# Design review: an antibody Fv against a DUF2442 domain-containing protein

The target is a DUF2442 domain-containing protein from Selenomonadaceae.

Target sequence: MRIHPIAVKPLSNYILSVTFSNGEHRHFDVKPYLDIPFFTPLKNMEEFKQVFVNDFTVEWKNGRDIAPHELYDGSVSAPTSV

Starting antibody, heavy-chain and light-chain variable domains, each numbered sequentially: VH: QVQLQESGPGLVAPSQSLSITCTVSGFSLTSYNVNWVRQPPGKGLEWLGMIYHNGNTNYNSALKSRLSISKDNSKSQVFLKMNSLHTDDTARYYCARIVAGLFDYWGQGTTVTVSS VL: DIVLTQSPASLSASVGETVTITCRASGNANNYLAWYQQKQGKSPQLLVYYTNYLADGVPSRFSGSGSGTQYSLKINSLQPDDFGSYYCQHADFPYTFGGGTKLEIK

All structures and binding effects described here were computed, not measured, and would need experiments to confirm them.

## Heavy-chain A100->K with light-chain D56->F and A91->N

This variant combined heavy-chain A100->K with light-chain D56->F and A91->N, and the modelled interaction became much weaker. The working design stayed as it was. Heavy-chain A100, in CDR-H3, had packed on target Y33, while light-chain D56 (CDR-L2) and A91 (CDR-L3) only grazed P37 and E70. None of the three replacements settled into a reliable position. A long, charged lysine probably suits the small space beside Y33 poorly, but the three effects cannot be separated.

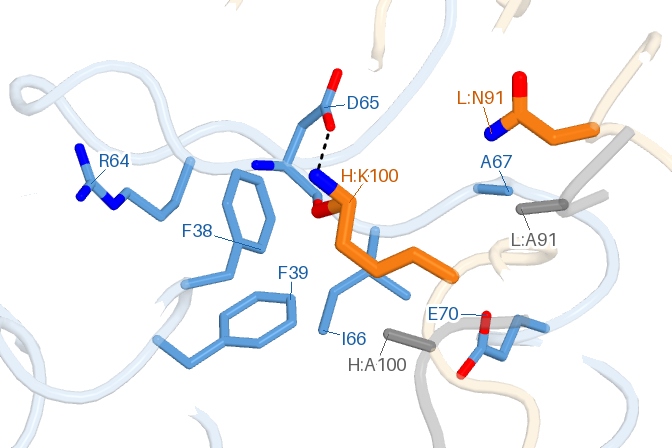
Heavy-chain A100->K and light-chain A91->N near target F38, D65, A67 and E70, with old side chains gray, new ones orange and target residues blue. These views use one predicted model apiece and draw its polar contacts as dashes; the text counts only contacts that most of the models share.

## Heavy-chain Y32->M

Heavy-chain Y32->M left the modelled interaction essentially unchanged, so it was not carried forward. Y32, in CDR-H1, had packed on target P32 and hydrogen-bonded to D35. Methionine kept the greasy contact with P32 but could not replace the bond to D35. That bond may therefore add little, although a new hydrogen bond from the heavy-chain A100 backbone to E70 could have compensated.

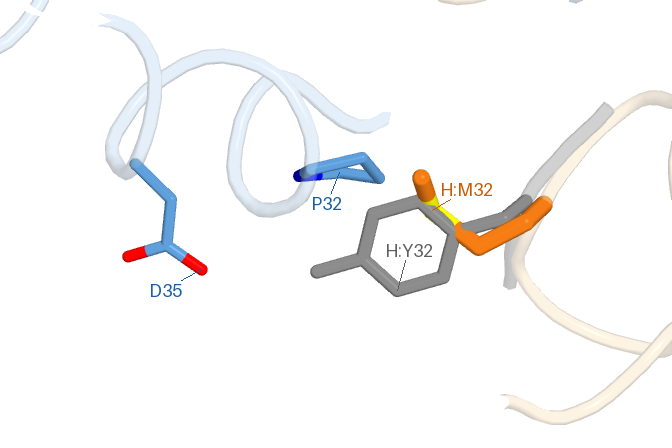
Heavy-chain Y32->M beside target P32 and D35.

## Heavy-chain G101->T with light-chain D92->S

Pairing heavy-chain G101->T with light-chain D92->S gave a weaker predicted interaction, and the working design was kept. In CDR-H3, G101 had used its backbone to hydrogen-bond to target E70; threonine packed on E70 instead. In CDR-L3, D92 had packed on A67, a contact that shrank to a light touch with serine. Light-chain Y32 also lost its packing on D65. Serine's shorter reach may have mattered, but the pair does not show which substitution was responsible.

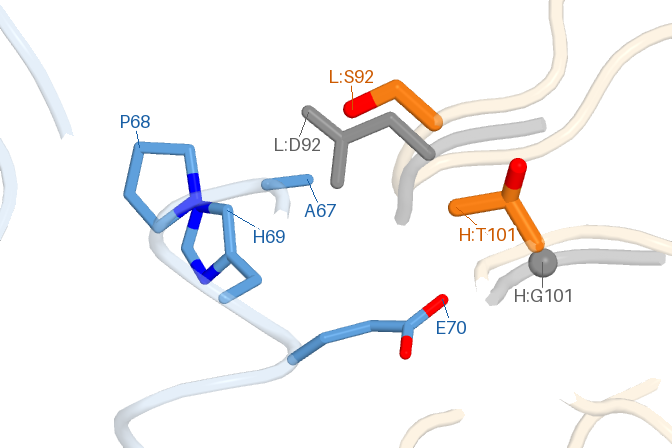
Light-chain D92->S and heavy-chain G101->T near target A67, P68, H69 and E70.

## Heavy-chain Y52->K and A100->K with light-chain Y32->M

With heavy-chain Y52->K and A100->K plus light-chain Y32->M, the modelled interaction was much weaker, and nothing was carried forward. Heavy-chain Y52 (CDR-H2) had packed on target D73 and G74, and A100 on Y33. Light-chain Y32 (CDR-L1) had packed on D65 and A67 and hydrogen-bonded to D65. No replacement found a dependable position. Losing two aromatic side chains at once is a plausible cause, though lysine at 100 may have contributed too.

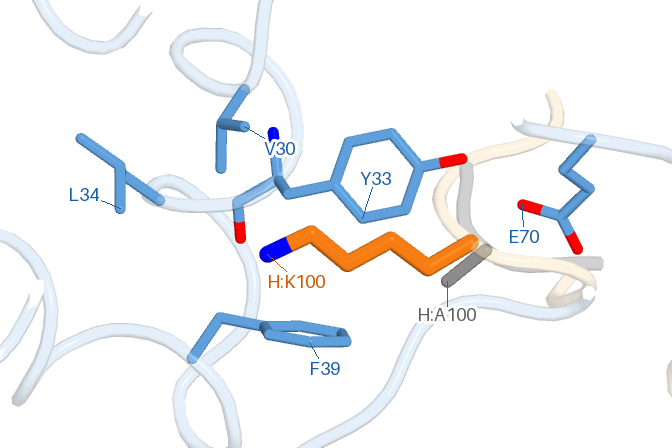
Heavy-chain A100->K, with the variant laid onto the earlier design's pose, near target Y33, L34, F39 and E70.

## Heavy-chain N58->E

Heavy-chain N58->E produced no real change in the modelled interaction, and the working design kept its asparagine. N58, in CDR-H2, had hydrogen-bonded to target D73. Glutamate instead placed a second negative charge near that aspartate, which would ordinarily be unfavorable. The flat result suggests that this position carries little of the predicted binding. Light-chain Y32 also gained packing on P68, which may have offset some of the cost.

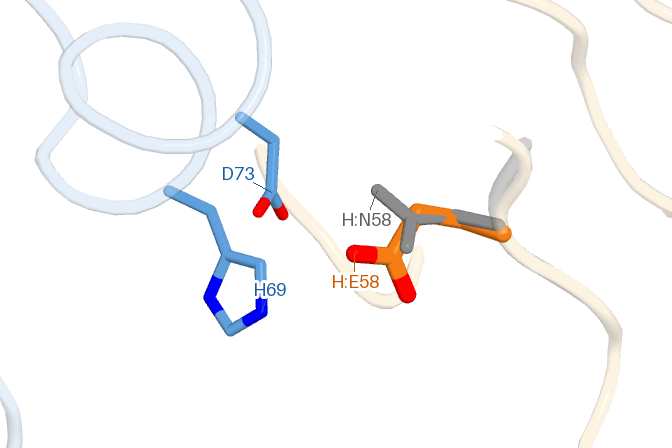
Heavy-chain N58->E near target H69 and D73.

## Light-chain Y53->R, D56->S and Y95->S

Light-chain Y53->R, D56->S and Y95->S together weakened the predicted interaction, so the working design was retained. R53, in CDR-L2, still packed on target F38, as the tyrosine had. The slight contacts of D56 with P37 and Y95 (CDR-L3) with E70 disappeared. There were gains elsewhere: heavy-chain N54 packed on V76, and the backbones of heavy-chain A100 and light-chain F93 hydrogen-bonded to E70 and H69. The listed contacts do not account for the loss.

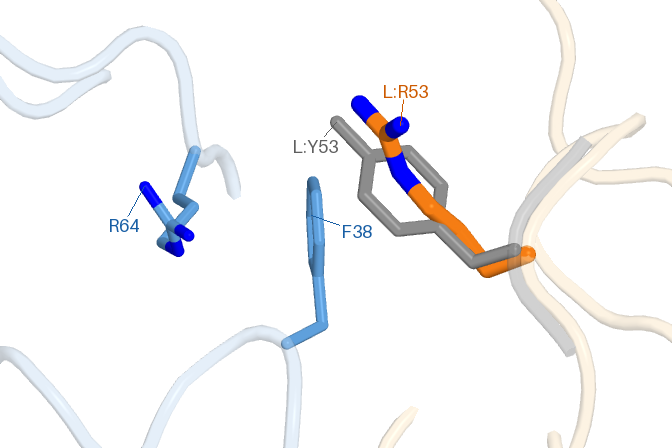
Light-chain Y53->R near target F38 and R64.

## Heavy-chain V99->I with light-chain Y49->F and F93->I

Heavy-chain V99->I, light-chain Y49->F and light-chain F93->I gave a weaker modelled interaction as a set and were not adopted. I99, in CDR-H3, kept valine's packing on target Y33 and I36 and added P32. On the light chain, framework Y49 had packed on I36 and F38 and hydrogen-bonded to the F38 backbone; phenylalanine kept only the F38 packing. F93 (CDR-L3) had packed on H69 and used its backbone to bond to R2, whereas isoleucine held no steady contact. The light-chain losses look the likelier cause.

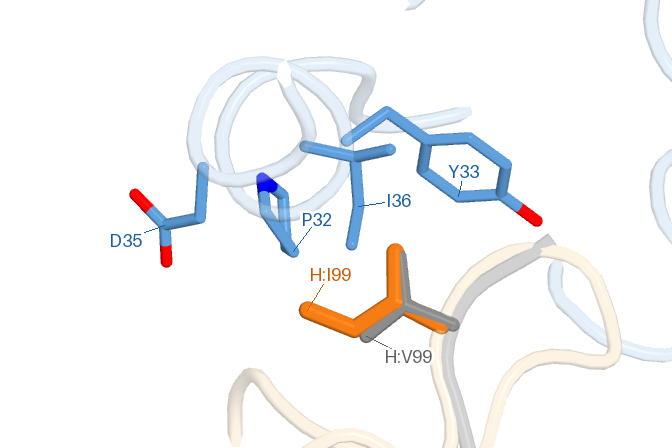
Heavy-chain V99->I near target P32, Y33, D35 and I36.

## Heavy-chain I98->T

Heavy-chain I98->T strengthened the predicted interaction and became part of the working design. Neither isoleucine nor threonine at this CDR-H3 position held a steady contact with the target. Around it, heavy-chain V99 gained packing on target P32, heavy-chain N54 on V76 and light-chain Y32 on P68, while the G101 backbone lost its hydrogen bond to E70. The effect may be indirect, through the shape of the loop, but the contacts do not establish that.

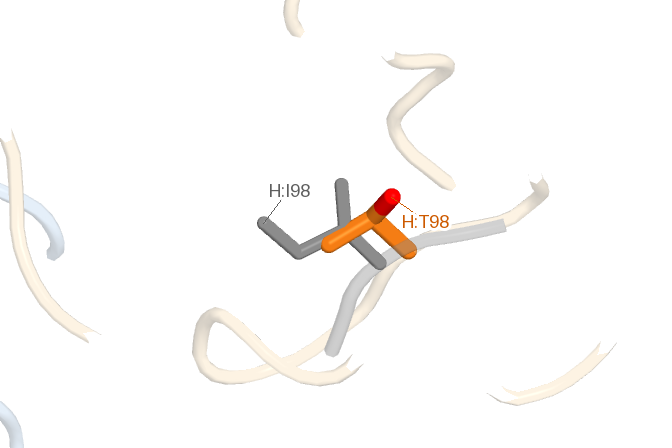
Heavy-chain I98->T, with no target residue close enough to be drawn.

## Heavy-chain S31->T and V99->I with light-chain Y53->V

Adding heavy-chain S31->T and V99->I and light-chain Y53->V left the modelled interaction about where it was, so none was carried forward. T31, in CDR-H1, packed on target P32, which serine had only brushed. I99 kept the packing on P32, Y33 and I36, and V53 kept the packing on F38. The similar contacts fit the similar result, although small opposing effects could be hidden.

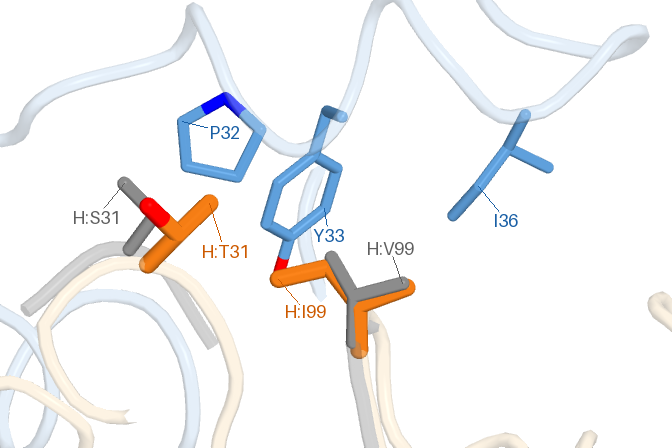
Heavy-chain V99->I and S31->T near target P32, Y33 and I36.

## Heavy-chain N58->G with light-chain N31->H

Heavy-chain N58->G and light-chain N31->H together made the predicted interaction stronger, and both entered the working design. Glycine gave up the hydrogen bond to target D73. H31, in CDR-L1, formed one to D65, where asparagine had held no steady contact. The light-chain F93 backbone also bonded to E70, while heavy-chain Y32 lost its bond to D35 and N54 its packing on V76. Histidine's new polar contact is the more plausible source of the gain, but the pair leaves this unproven.

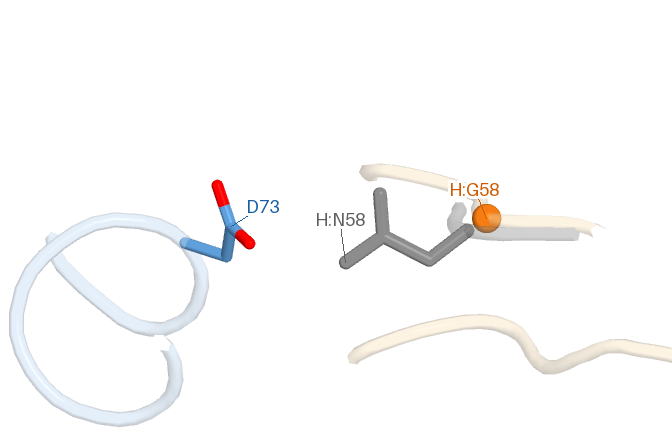
Heavy-chain N58->G beside target D73.

## Heavy-chain S31->T, G58->N and G101->T

Heavy-chain S31->T, G58->N and G101->T gave another gain in modelled interaction strength, and all three were carried forward. T31 packed on target P32, N58 restored the hydrogen bond to D73, and T101 packed on E70, which glycine had barely met. Heavy-chain Y52 gained packing on E70, and light-chain Y32 hydrogen-bonded to the backbones of I66 and A67. In exchange, heavy-chain Y32 lost P32, light-chain Y49 lost its packing on F38, and light-chain D92 lost a bond to the E70 backbone. The added side-chain contacts probably helped, with no way to apportion credit.

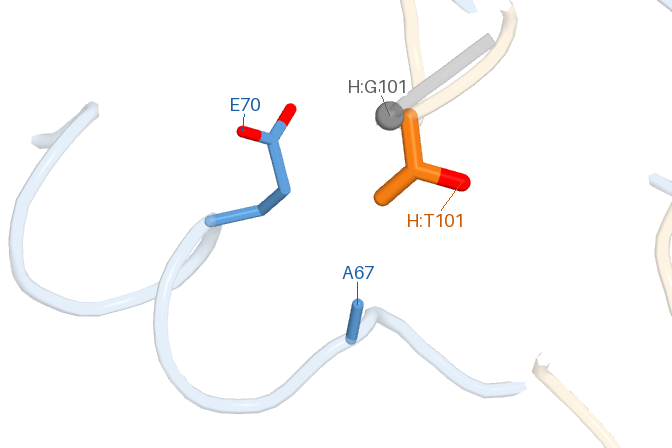
Heavy-chain G101->T near target A67 and E70.

## Light-chain Y49->W

Light-chain Y49->W made the modelled interaction much weaker, and tyrosine was kept. Tryptophan packed on both target I36 and F38, but the hydrogen bond to the F38 backbone was gone. Nearby, light-chain H31 lost its bond to D65 and Y32 its bond to the I66 backbone, despite new heavy-chain contacts with H69 and E70. More aromatic surface apparently did not make up for the lost polar contacts.

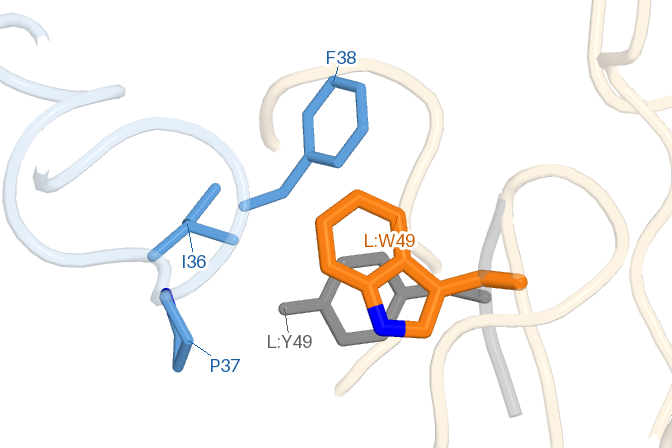
Light-chain Y49->W near target I36, P37 and F38.

## Heavy-chain N54->V and N56->D with light-chain Y32->M

Heavy-chain N54->V and N56->D with light-chain Y32->M weakened the predicted interaction, and the working design stood. In CDR-H2, N54 had hydrogen-bonded to the backbones of target D73 and S75; valine packed on G74 and V76 instead. D56 traded a bond to the D73 backbone for a salt bridge with R26, but sat near D73's like charge. On the light chain, M32 kept only packing on A67, losing tyrosine's hydrogen bonds to D65, I66 and A67. The shared loss of polar contacts probably outweighed the new ones.

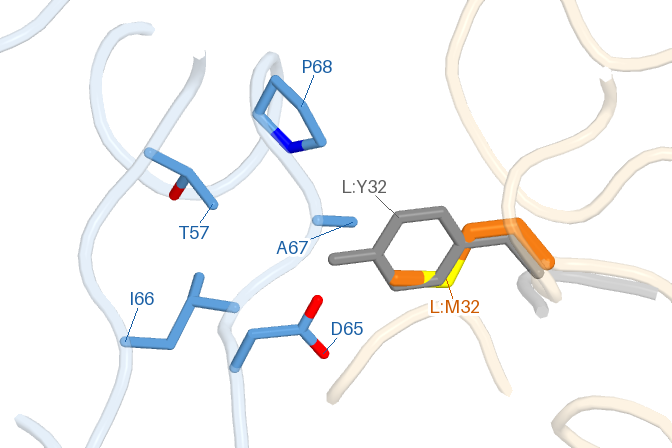
Light-chain Y32->M near target D65, I66, A67 and P68.

## Heavy-chain L102->D with light-chain D92->G

Heavy-chain L102->D and light-chain D92->G left the modelled interaction much weaker, so neither was adopted. L102, in CDR-H3, had packed on target I36; aspartate made no steady contact. Light-chain D92 had packed on A67 and H69 and hydrogen-bonded to H69, despite lying near the like charge of E70. Glycine, without a side chain to do this, only skimmed A67 and H69. Both losses are plausible causes, and they were not tested apart.

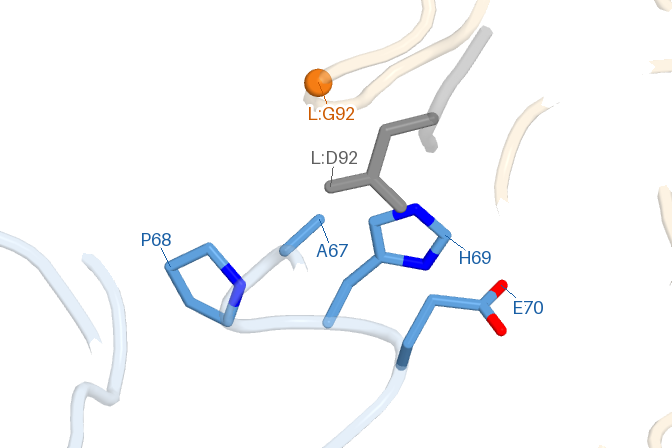
Light-chain D92->G near target A67, P68, H69 and E70.

## Heavy-chain N58->G

Heavy-chain N58->G, this time alone, made no clear difference to the modelled interaction, and asparagine stayed. The hydrogen bond to target D73 disappeared, as did heavy-chain Y52's packing on E70. Like the earlier glutamate result, this suggests that the bond from N58 is dispensable.

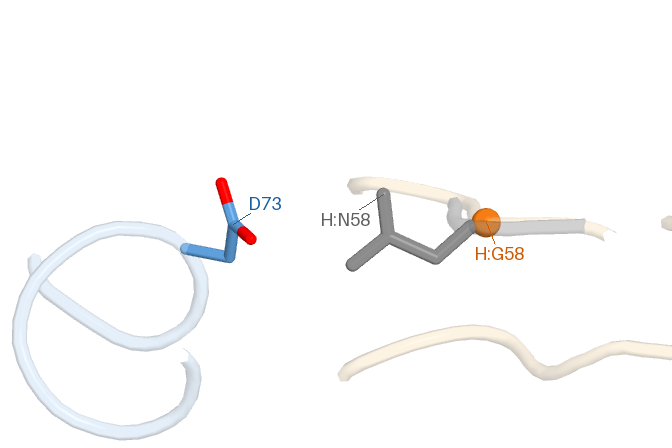
Heavy-chain N58->G beside target D73 in the later working design.

## Heavy-chain H53->F and N54->E

Heavy-chain H53->F and N54->E together made the predicted interaction much weaker, and both were dropped. H53 had hydrogen-bonded to the backbone of target G74; phenylalanine packed on G74 instead. N54's bonds to the D73 and S75 backbones gave way to glancing contact from glutamate. Losing these hydrogen bonds probably hurt, though the individual shares are unknown.

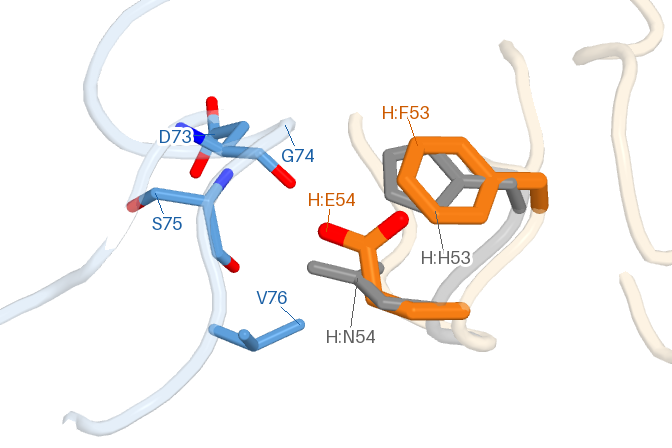
Heavy-chain N54->E and H53->F near target D73, G74, S75 and V76.

## Heavy-chain L102->W with light-chain H31->R

Heavy-chain L102->W and light-chain H31->R brought a much weaker modelled interaction, leaving the working design unchanged. W102 packed on target F39 rather than I36, where leucine had sat. On the light chain, H31 had packed on F38 and D65 and hydrogen-bonded to D65; arginine held no steady contact, despite its charge being opposite to D65's. Tryptophan's bulk may have disturbed the fit, but either substitution could be to blame.

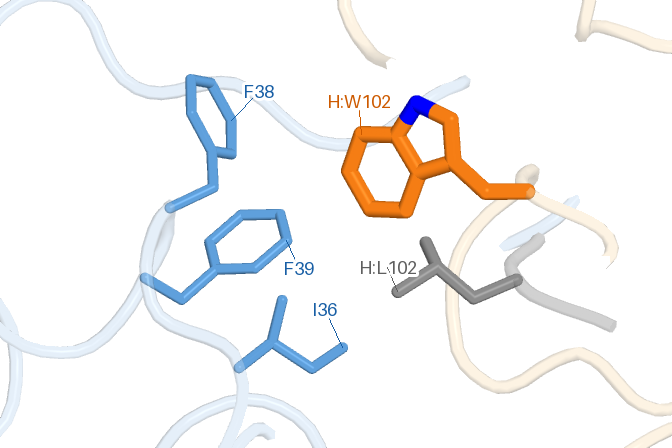
Heavy-chain L102->W near target I36, F38 and F39.

## The resulting design

The best design overall carried heavy-chain S31->T, I98->T and G101->T and light-chain N31->H. Its predicted interaction was much stronger than that of the starting antibody.

Resulting heavy-chain and light-chain sequences: VH: QVQLQESGPGLVAPSQSLSITCTVSGFSLTTYNVNWVRQPPGKGLEWLGMIYHNGNTNYNSALKSRLSISKDNSKSQVFLKMNSLHTDDTARYYCARTVATLFDYWGQGTTVTVSS VL: DIVLTQSPASLSASVGETVTITCRASGNANHYLAWYQQKQGKSPQLLVYYTNYLADGVPSRFSGSGSGTQYSLKINSLQPDDFGSYYCQHADFPYTFGGGTKLEIK

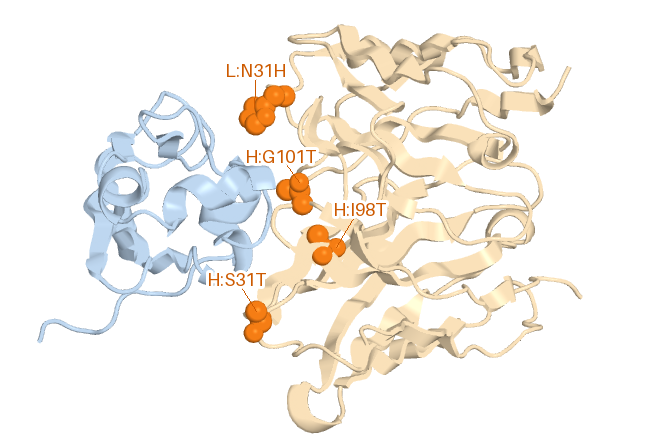
The whole final complex, with the target pale blue, the binder pale orange and the side chains that differ from the start shown as orange spheres.

## What this target wants from a binder

The predictions favor a fitted, mostly uncharged heavy-chain CDR-H3 against target P32, Y33, I36 and F39. Valine at 99 is enough, since isoleucine brought no gain. Small alanine at 100 and medium-sized, greasy leucine at 102 look worth keeping; lysine at 100, and aspartate or tryptophan at 102, appeared only in much weaker combinations. Threonine at 98 helped on its own, for reasons the contacts leave open. Threonine at 101 had mixed results in different combinations.

In CDR-H2, the predictions favor aromatic Y52 and polar H53, N54 and N56 along D73 to S75, though their separate contributions are untested. Position 58 is tolerant. In CDR-H1, threonine at 31 is a reasonable contact for P32, but its own effect is unproven.

On the light chain, Y49 is the clearest requirement: it pairs an aromatic ring with a hydrogen bond to the F38 backbone, and tryptophan alone was costly. Y32, H31 and D92 offer polar contacts around D65 to H69, and changes away from them came only in weaker combinations. F93 also merits caution. Extra bulk or charge should not be assumed to help: what matters is whether a replacement keeps the contacts already made.